Designing an antibody Fv against a Bacillaceae helix-turn-helix protein

A phenylalanine on one of the target's helices offers its ring to a binder, amid charged side chains and neighbouring loops. The target is an HTH cro/C1-type domain-containing protein from Bacillaceae, and the binder is an antibody Fv. Every structure and outcome here comes from computation, with no binding measured.

Target sequence: MVDNKLKELRLRRGISISELARRSGLNRVTISNIENKRVIPTLESAFAISRELETQIEVIFFEIGVNHDLLNGKVVTNQ

Starting design: VH: EVQLQQSGTVLARPGASVKMSCEASGYTITNHPIHWVKQRPGQGLEWIGAIFPGFGYISYIQKFKGKAKLTAVTSTTSVYMELSSLTNEDSAVYYCTLQVGPLYLAYWGQGTLVTVSA VL: EIVLTQSPVTLSVTPGDSVSLSCRASRDVDEYLHWFQQTSHESPRLLIKYANKLMSGIPSRFSGSGSGTDFTLSINSVETEDFGMYFCQQGYFTVDTFGGGTKLEIK

A model of the two together, with the target as the first chain:
């Protein structure tokens, strides 16, 4: 199961959904669905987002139940 | 056990190009980025770039854009780095390293020594 | 562009001393800061991942702390095998970087 912290990272950078859509070449609905965890992005979409946020793809998109850093990364290592 | 085997020492002249290899054994690297790191004698570690072999995504630090070229052959577990227009500044050990989890470099090759001299 | 600044550049100590090595990032990297040891012209060895998570097989005298921009590697009671170079590395941004290193040497 692939999860993400796209919303958190986008808000940290002060980037609107519309602006990220414009920069990444994705539409607003796609970004909204990804950040609200309604869909898993295609690999192309994930790399486009990673590039525009200048953030490693695996910081943004990660598998649940692996030793990943979620909102509280120390908790993940014990699951 | 994962091991990264790098190609052997290179002696080159200024202006030449060199292509070195990094091959994983005991593991398939197609879903893991391979990073390249330069270390001049007595100096620190300098990141060059990374390649995701299965996806074809490549990233370079600005200093090495145009100097280094990363490639991979998707049918093998090998990645390559080519350095062009060699100068004395390029004399260094070059490591490949495998990113295992998010963002940490767990496995390192033994290094390839490149010596550039007239 | 992100810069990792390590201090001190050189740290001279006697075995048994406790030390702290600093790494400062020019931009916030959350906890995606890792520490490496390099001894005797060998390949670097990962000591600590994600600022404070000790790799398997690394002695418990090593520890890490910090987040964001300020990070510390601590060695409690330095042993003779600990002398060498220590590097920090950030993996948050798509362009990775290493710090300049701290040399831990015997006094």
């Amino acid at each position: 199961m692939v999860d993400n912290k796209l919303k958190e990272l986008r808000l940290r950078r002060g980037i609107s959904i519309s602006e990220l859509a414009r920069r990444s070449g994705l539409n607003r609905v796609t970004i909204s669905n990804i950040e609200n965890k309604r869909v898993i992005p295609t690999l192309e979409s994930a790399f486009a987002i990673s590039r525009e946020l200048e953030t490693q793809i695996e910081v943004i998109f990660f598998e649940i139940g692996v030793n990943h850093d979620l909102l509280n990364g120390k908790v993940v290592t014990n699951q | 056990e994962v091991q990264l085997q790098q190609s052997g020492t290179v002696l080159a002249r200024p202006g030449a190009s060199v292509k070195m290899s990094c091959e994983a054994s005991g593991y398939t690297i197609t879903n893991h980025p391979i990073h390249w790191v330069k270390q001049r004698p007595g100096q620190g570690l300098e990141w060059i770039g990374a390649i995701f072999p299965g996806f074809g995504y490549i990233s370079y630090i600005q200093k090495f854009k145009g100097k280094a070229k990363l490639t991979a052959v998707t049918s093998t577990t090998s990645v390559y780095m080519e350095l062009s227009s060699l100068t004395n500044e390029d004399s260094a050990v070059y490591y490949c390293t495998l990113q295992v989890g998010p963002l940490y470099l767990a496995y390192w090759g033994q290094g390839t020594l490149v010596t550039v001299s007239a | 562009e992100i810069v990792l600044t390590q201090s001190p550049v050189t740290l001279s100590v006697t075995p048994g001393d406790s030390v702290s090595l600093s790494c400062r990032a020019s931009r916030d990297v959350d906890e995606y800061l890792h520490w490496f040891q390099q001894t005797s012209h060998e390949s670097p060895r990962l000591l600590i991942k994600y600022a404070n998570k000790l790799m398997s097989g690394i002695p418990s005298r090593f520890s890490g702390s910090g987040s964001g921009t300020d990070f510390t590697l601590s060695i409690n009671s330095v042993e003779t095998e600990d002398f060498g170079m220590y590097f920090c590395q950030q993996g948050y941004f798509t362009v990775d970087t290493f710090g300049g290193g701290t040399k831990l040497e015997i006094k």

Numbering is sequential along each chain. Binder residues are marked VH or VL, and unmarked ones are the target's. At the start, VH Phe52, Phe55 and Tyr57 gather around the target's Phe47. VL Tyr92 and Thr94 form backbone hydrogen bonds with the loop from Glu54 to Gln56, and VL Asp30 pairs with Arg12. Each trial alters the template, meaning the best design so far.

What happens with VL Thr94 to Ser, in CDR-L3? The modelled interaction gets weaker. Threonine rests against Glu54 and Thr55 while its backbone bonds to Glu54, but the serine variant yields no reliable pose. The missing methyl group may help seat this loop, though there are no dependable new contacts to confirm it.

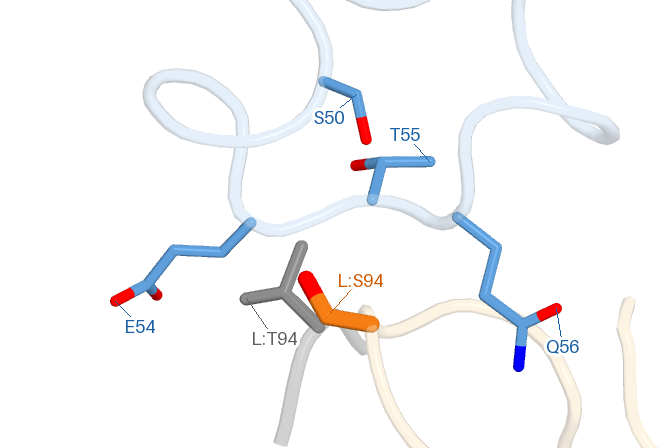
VL Thr94 to Ser near the target's Glu54, Thr55 and Gln56, with the old side chain gray, the new one orange and target residues blue. These views use one predicted model apiece and draw its polar contacts as dashes; some don't hold up in repeat predictions, and the text doesn't count them.

Does VL Gly91 to Ser, in the same loop, make a difference? The score is essentially unchanged. The pose shifts, yet serine only grazes Gln56 and Val59, as glycine does. A small side chain seems to fit without adding anything, and the template keeps glycine.

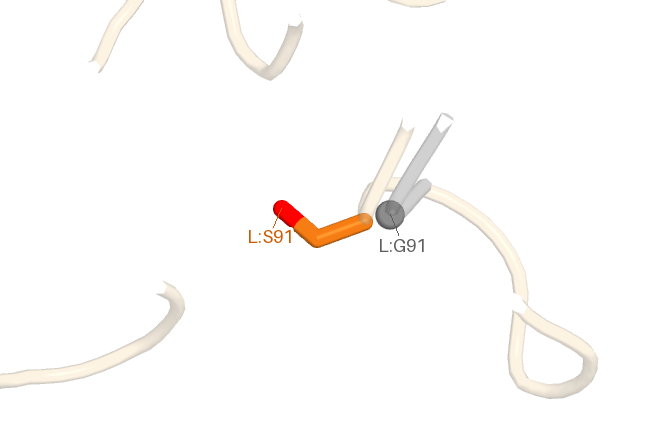
VL Gly91 to Ser, with no target residue near enough to be drawn.

How does VH Tyr57 to Leu fare in CDR-H2? It comes out level with the template. Tyrosine lies against Phe47, and leucine touches both Phe47 and Leu43. An aliphatic side chain apparently covers this hydrophobic patch about as well as a ring, so tyrosine stays.

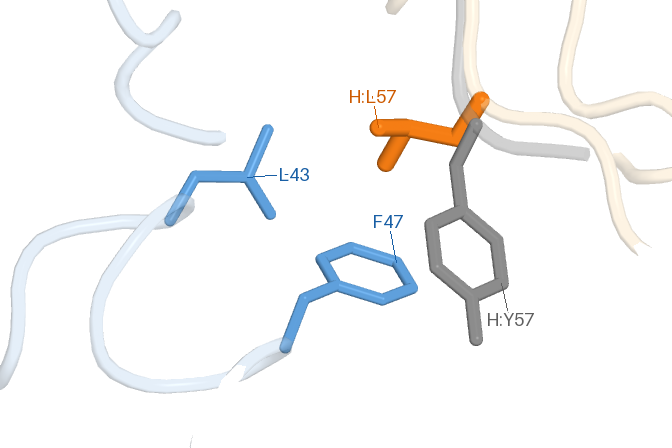
VH Tyr57 to Leu beside the target's Leu43 and Phe47, with the old binder laid onto the new pose.

And VH Phe52 to Leu, in that same CDR? There is no clear predicted gain or loss. The pose moves, and leucine only brushes the Phe47 ring that phenylalanine leans on. The contacts do not explain why this costs so little. The substitution is not kept.

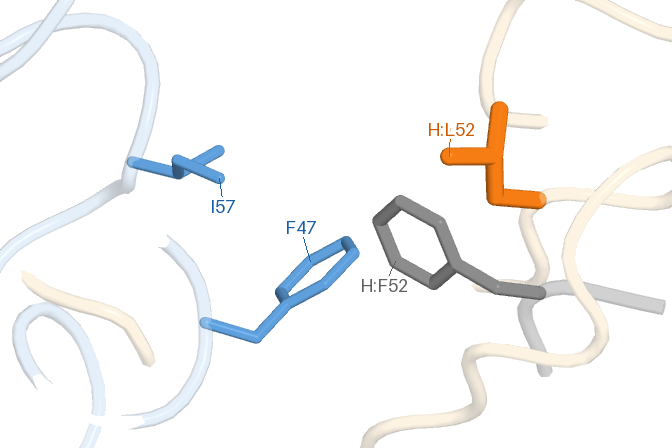
VH Phe52 to Leu near the target's Phe47 and Ile57.

What comes of pairing VL Asn52 to Ser with VL Tyr92 to Arg? The pair is computed to be unfavorable, and no trustworthy pose emerges. VL Asn52, in CDR-L2, has no consistent target contact, whereas VL Tyr92 covers Thr55 and Val59. A positive charge near Arg12 and Arg13 is a plausible cause, but the two substitutions cannot be separated.

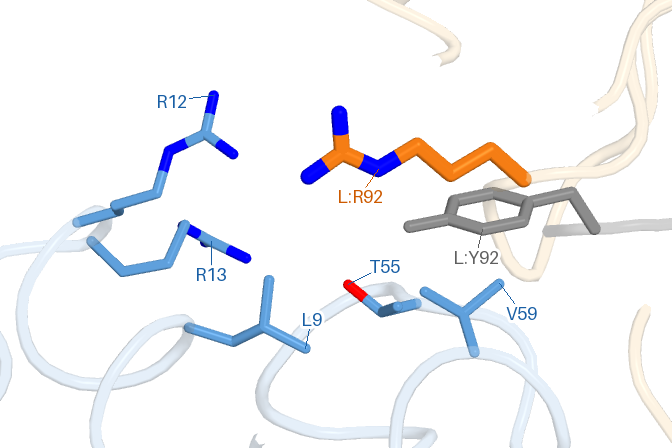
VL Tyr92 to Arg near the target's Leu9, Arg12, Arg13, Thr55 and Val59.

What does VH Pro33 to His do in CDR-H1? It brings a large predicted gain. Proline makes no lasting contact, while histidine sits against Phe47 and hydrogen-bonds to Glu58. A ring with polar nitrogens likely suits a spot where aromatic and acidic groups meet. The pose shifts too, so VH Phe55 reaches Glu44 and VL Phe93 loses a backbone hydrogen bond to Gln56. This design becomes the template.

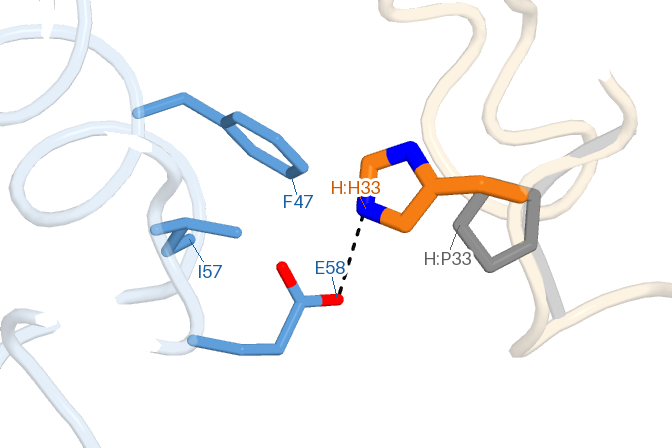
VH Pro33 to His by the target's Phe47, Ile57 and Glu58, with the old binder laid onto the new pose.

How about VH Leu103 to Asn, in CDR-H3? Predicted binding holds steady. Leucine spans Gln56, Glu58 and Val59, while asparagine retains only Gln56, which suggests the extra packing contributes little. The template keeps leucine.

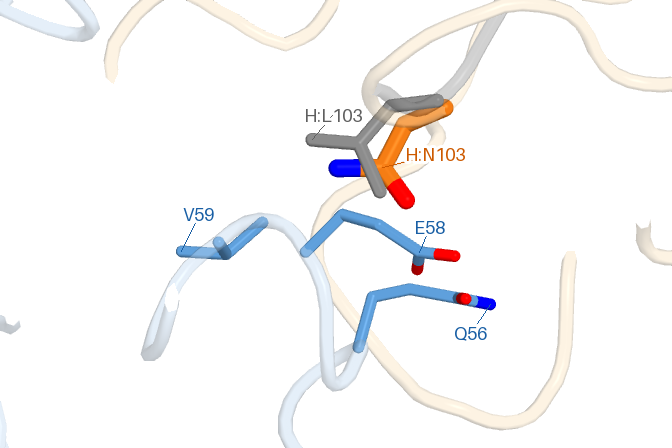
VH Leu103 to Asn near the target's Gln56, Glu58 and Val59, with the old binder laid onto the new pose.

Where does VL Tyr92 to Lys lead? The result is inferior by the score. In this template tyrosine hydrogen-bonds to Arg12 and lies over Thr55 and Val59. Lysine preserves the backbone bond to Gln56 but gives up those side-chain contacts and puts a positive charge beside Arg12. Repulsion and lost packing probably both count, consistent with the earlier arginine variant.

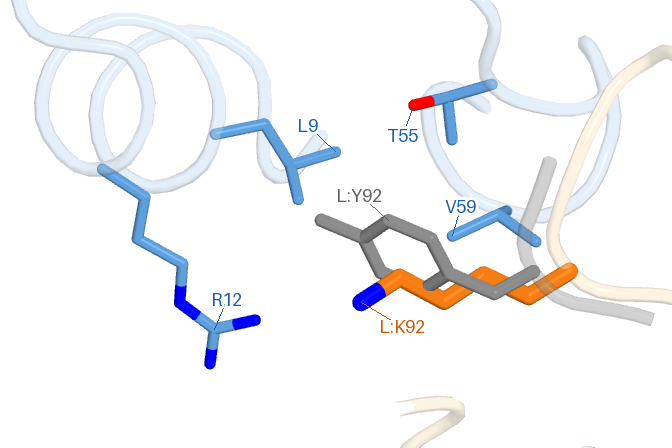
VL Tyr92 to Lys among the target's Leu9, Arg12, Thr55 and Val59.

What about VL Tyr92 to Phe? The modelled interaction gets stronger. Without the hydroxyl, the hydrogen bond to Arg12 goes, and the ring nestles against Leu9 and Arg12 as well as Thr55 and Val59. The backbone bond to Gln56 survives. This pocket seems to value nonpolar contact above the side-chain hydrogen bond, and phenylalanine joins the template.

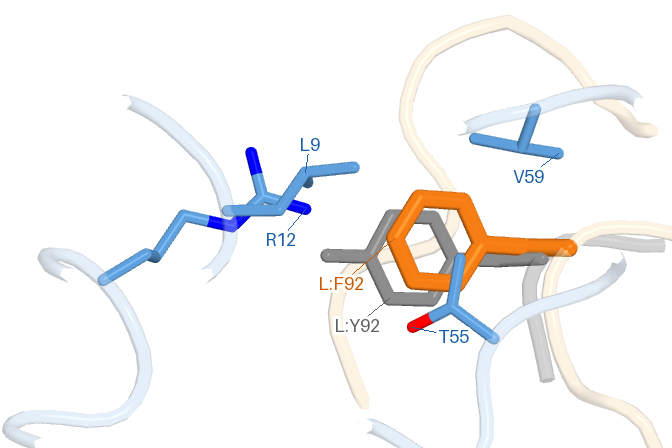
VL Tyr92 to Phe among the target's Leu9, Arg12, Thr55 and Val59.

Does VH Tyr104 to Gln, in CDR-H3, change the prediction? Not appreciably. Both side chains hydrogen-bond to Asp69, so a donor may be all this position needs. Nearby, VH Gln99 gains a hydrogen bond to Glu58, while VH Pro102 lets go of His68 and VH Leu103 of Val59. Tyrosine remains.

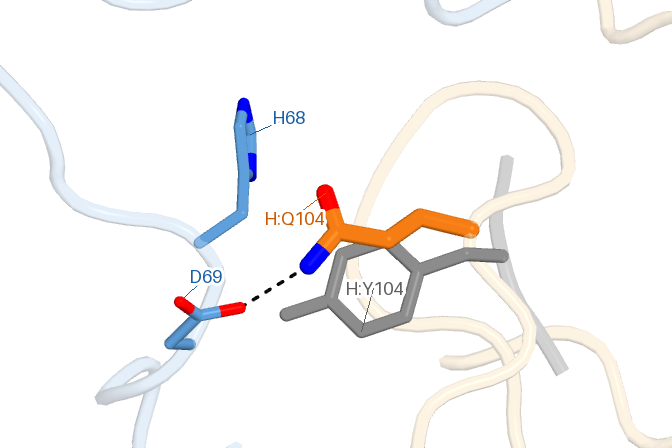
VH Tyr104 to Gln beside the target's His68 and Asp69.

What follows from VL Asp30 to Leu, in CDR-L1? A predicted loss. Aspartate forms a salt bridge with Arg12, whereas leucine merely skims Leu9 and Arg12. A new contact between VH Tyr107 and Leu71 does not make up the difference. The lost charge pairing is the likely reason, and aspartate stays.

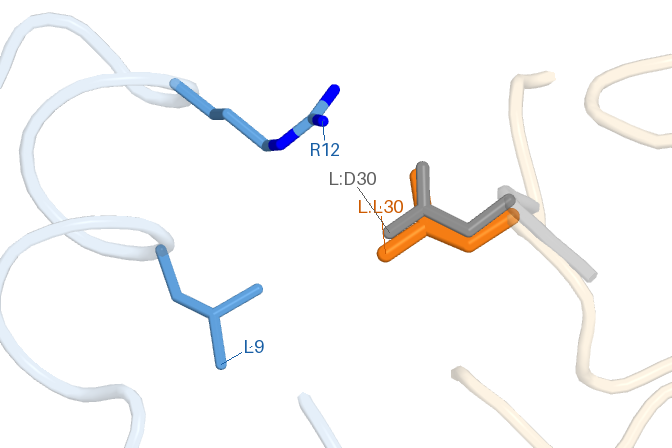
VL Asp30 to Leu near the target's Leu9 and Arg12.

How does the template respond to VH His33 to Asn? The modelled interaction gets much weaker. Asparagine hardly reaches Gln56 and reproduces neither histidine's packing on Phe47 nor its bond to Glu58. VH Phe55 loses Glu44 and VH Tyr104 loses Asp69, although VH Gln99 bonds to Glu58 and VL Phe93 to Gln56. Polarity alone seems insufficient, as asparagine, like proline, lacks histidine's reach and aromatic ring.

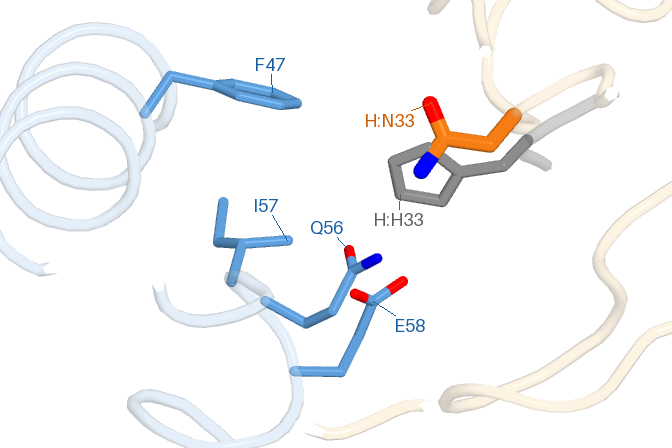
VH His33 to Asn near the target's Phe47, Gln56, Ile57 and Glu58.

What is the effect of VH Tyr27 to Asn, in CDR-H1? The two designs score about alike. Neither residue holds a stable contact with the target in this pose, which probably explains the indifference. Tyrosine is retained.

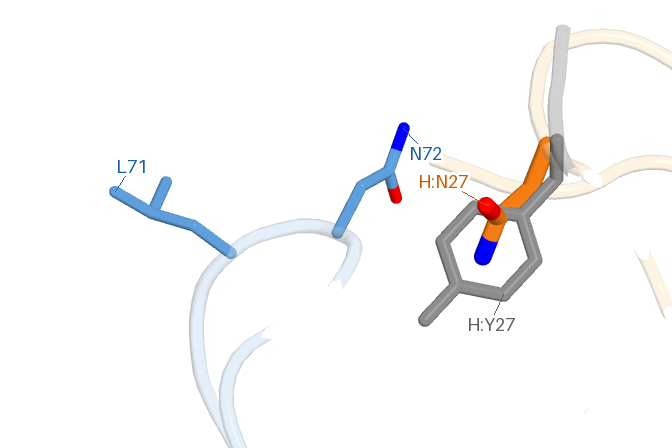
VH Tyr27 to Asn, shown with the target's Leu71 and Asn72.

What if VH Tyr107 to Leu is combined with VL Gly91 to Ser? Together they are superior by the score, and both enter the template. In CDR-H3, leucine meets the target's terminal Gln79, where tyrosine has no regular partner. VH Val2 now touches Leu71, and VH Tyr27 touches Leu71 and Asn72. VL Ser91 still only grazes Gln56 and Val59. The smaller leucine may let the target's tail settle closer, but it is never tested alone, and serine's neutral result comes from an earlier template, so the credit stays with the pair.

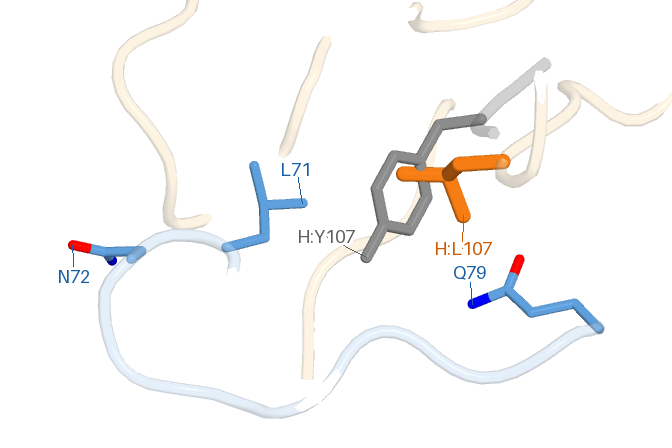
VH Tyr107 to Leu near the target's Leu71, Asn72 and Gln79.

How do VH Phe52 to Leu and VL Phe92 to Tyr work together? They produce a large predicted loss. VH Leu52 still contacts Phe47, and VL Tyr92 trades packing on Arg12 for a hydrogen bond to it. Elsewhere, VH His33 loses its contact with Phe47, VH Phe55 with Glu44, and VH Val100 with Leu71. Tyrosine has already scored below phenylalanine, and VH Phe52 may matter more with histidine nearby, but the blame cannot be divided. Neither substitution is kept.

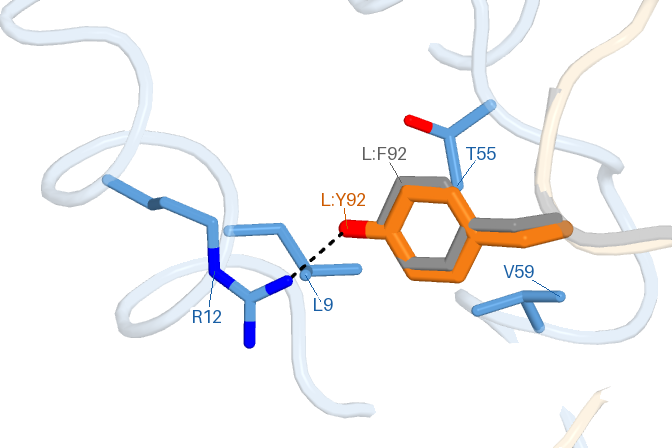
VL Phe92 to Tyr among the target's Leu9, Arg12, Thr55 and Val59.

The best design therefore carries VH Pro33 to His, VH Tyr107 to Leu, VL Gly91 to Ser and VL Tyr92 to Phe. It is far superior to the start by the score, and its interface is predicted with confidence.

Final design: VH: EVQLQQSGTVLARPGASVKMSCEASGYTITNHHIHWVKQRPGQGLEWIGAIFPGFGYISYIQKFKGKAKLTAVTSTTSVYMELSSLTNEDSAVYYCTLQVGPLYLALWGQGTLVTVSA VL: EIVLTQSPVTLSVTPGDSVSLSCRASRDVDEYLHWFQQTSHESPRLLIKYANKLMSGIPSRFSGSGSGTDFTLSINSVETEDFGMYFCQQSFFTVDTFGGGTKLEIK

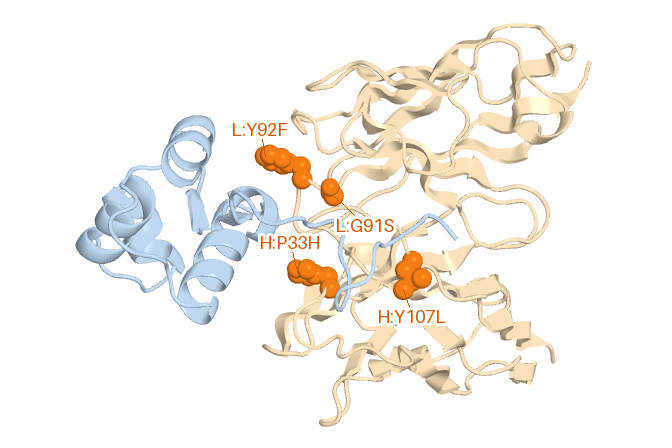
The whole final complex, with the target pale blue, the binder pale orange and the side chains that differ from the start as orange spheres.

For this target, the predictions favor histidine at VH 33, touching both Phe47 and Glu58, with hydrophobic CDR-H2 side chains around Phe47. They favor phenylalanine at VL 92 in the pocket of Leu9, Arg12, Thr55 and Val59, an acid at VL 30 facing Arg12, and threonine at VL 94 against the Glu54 loop. Leucine at VH 107, alongside serine at VL 91, accompanies added contact with the target's tail. VH 57, 103 and 104 tolerate the alternatives tried. The predictions argue against a positive charge at VL 92, leucine at VL 30, serine at VL 94, proline or asparagine at VH 33, and combining leucine at VH 52 with tyrosine at VL 92.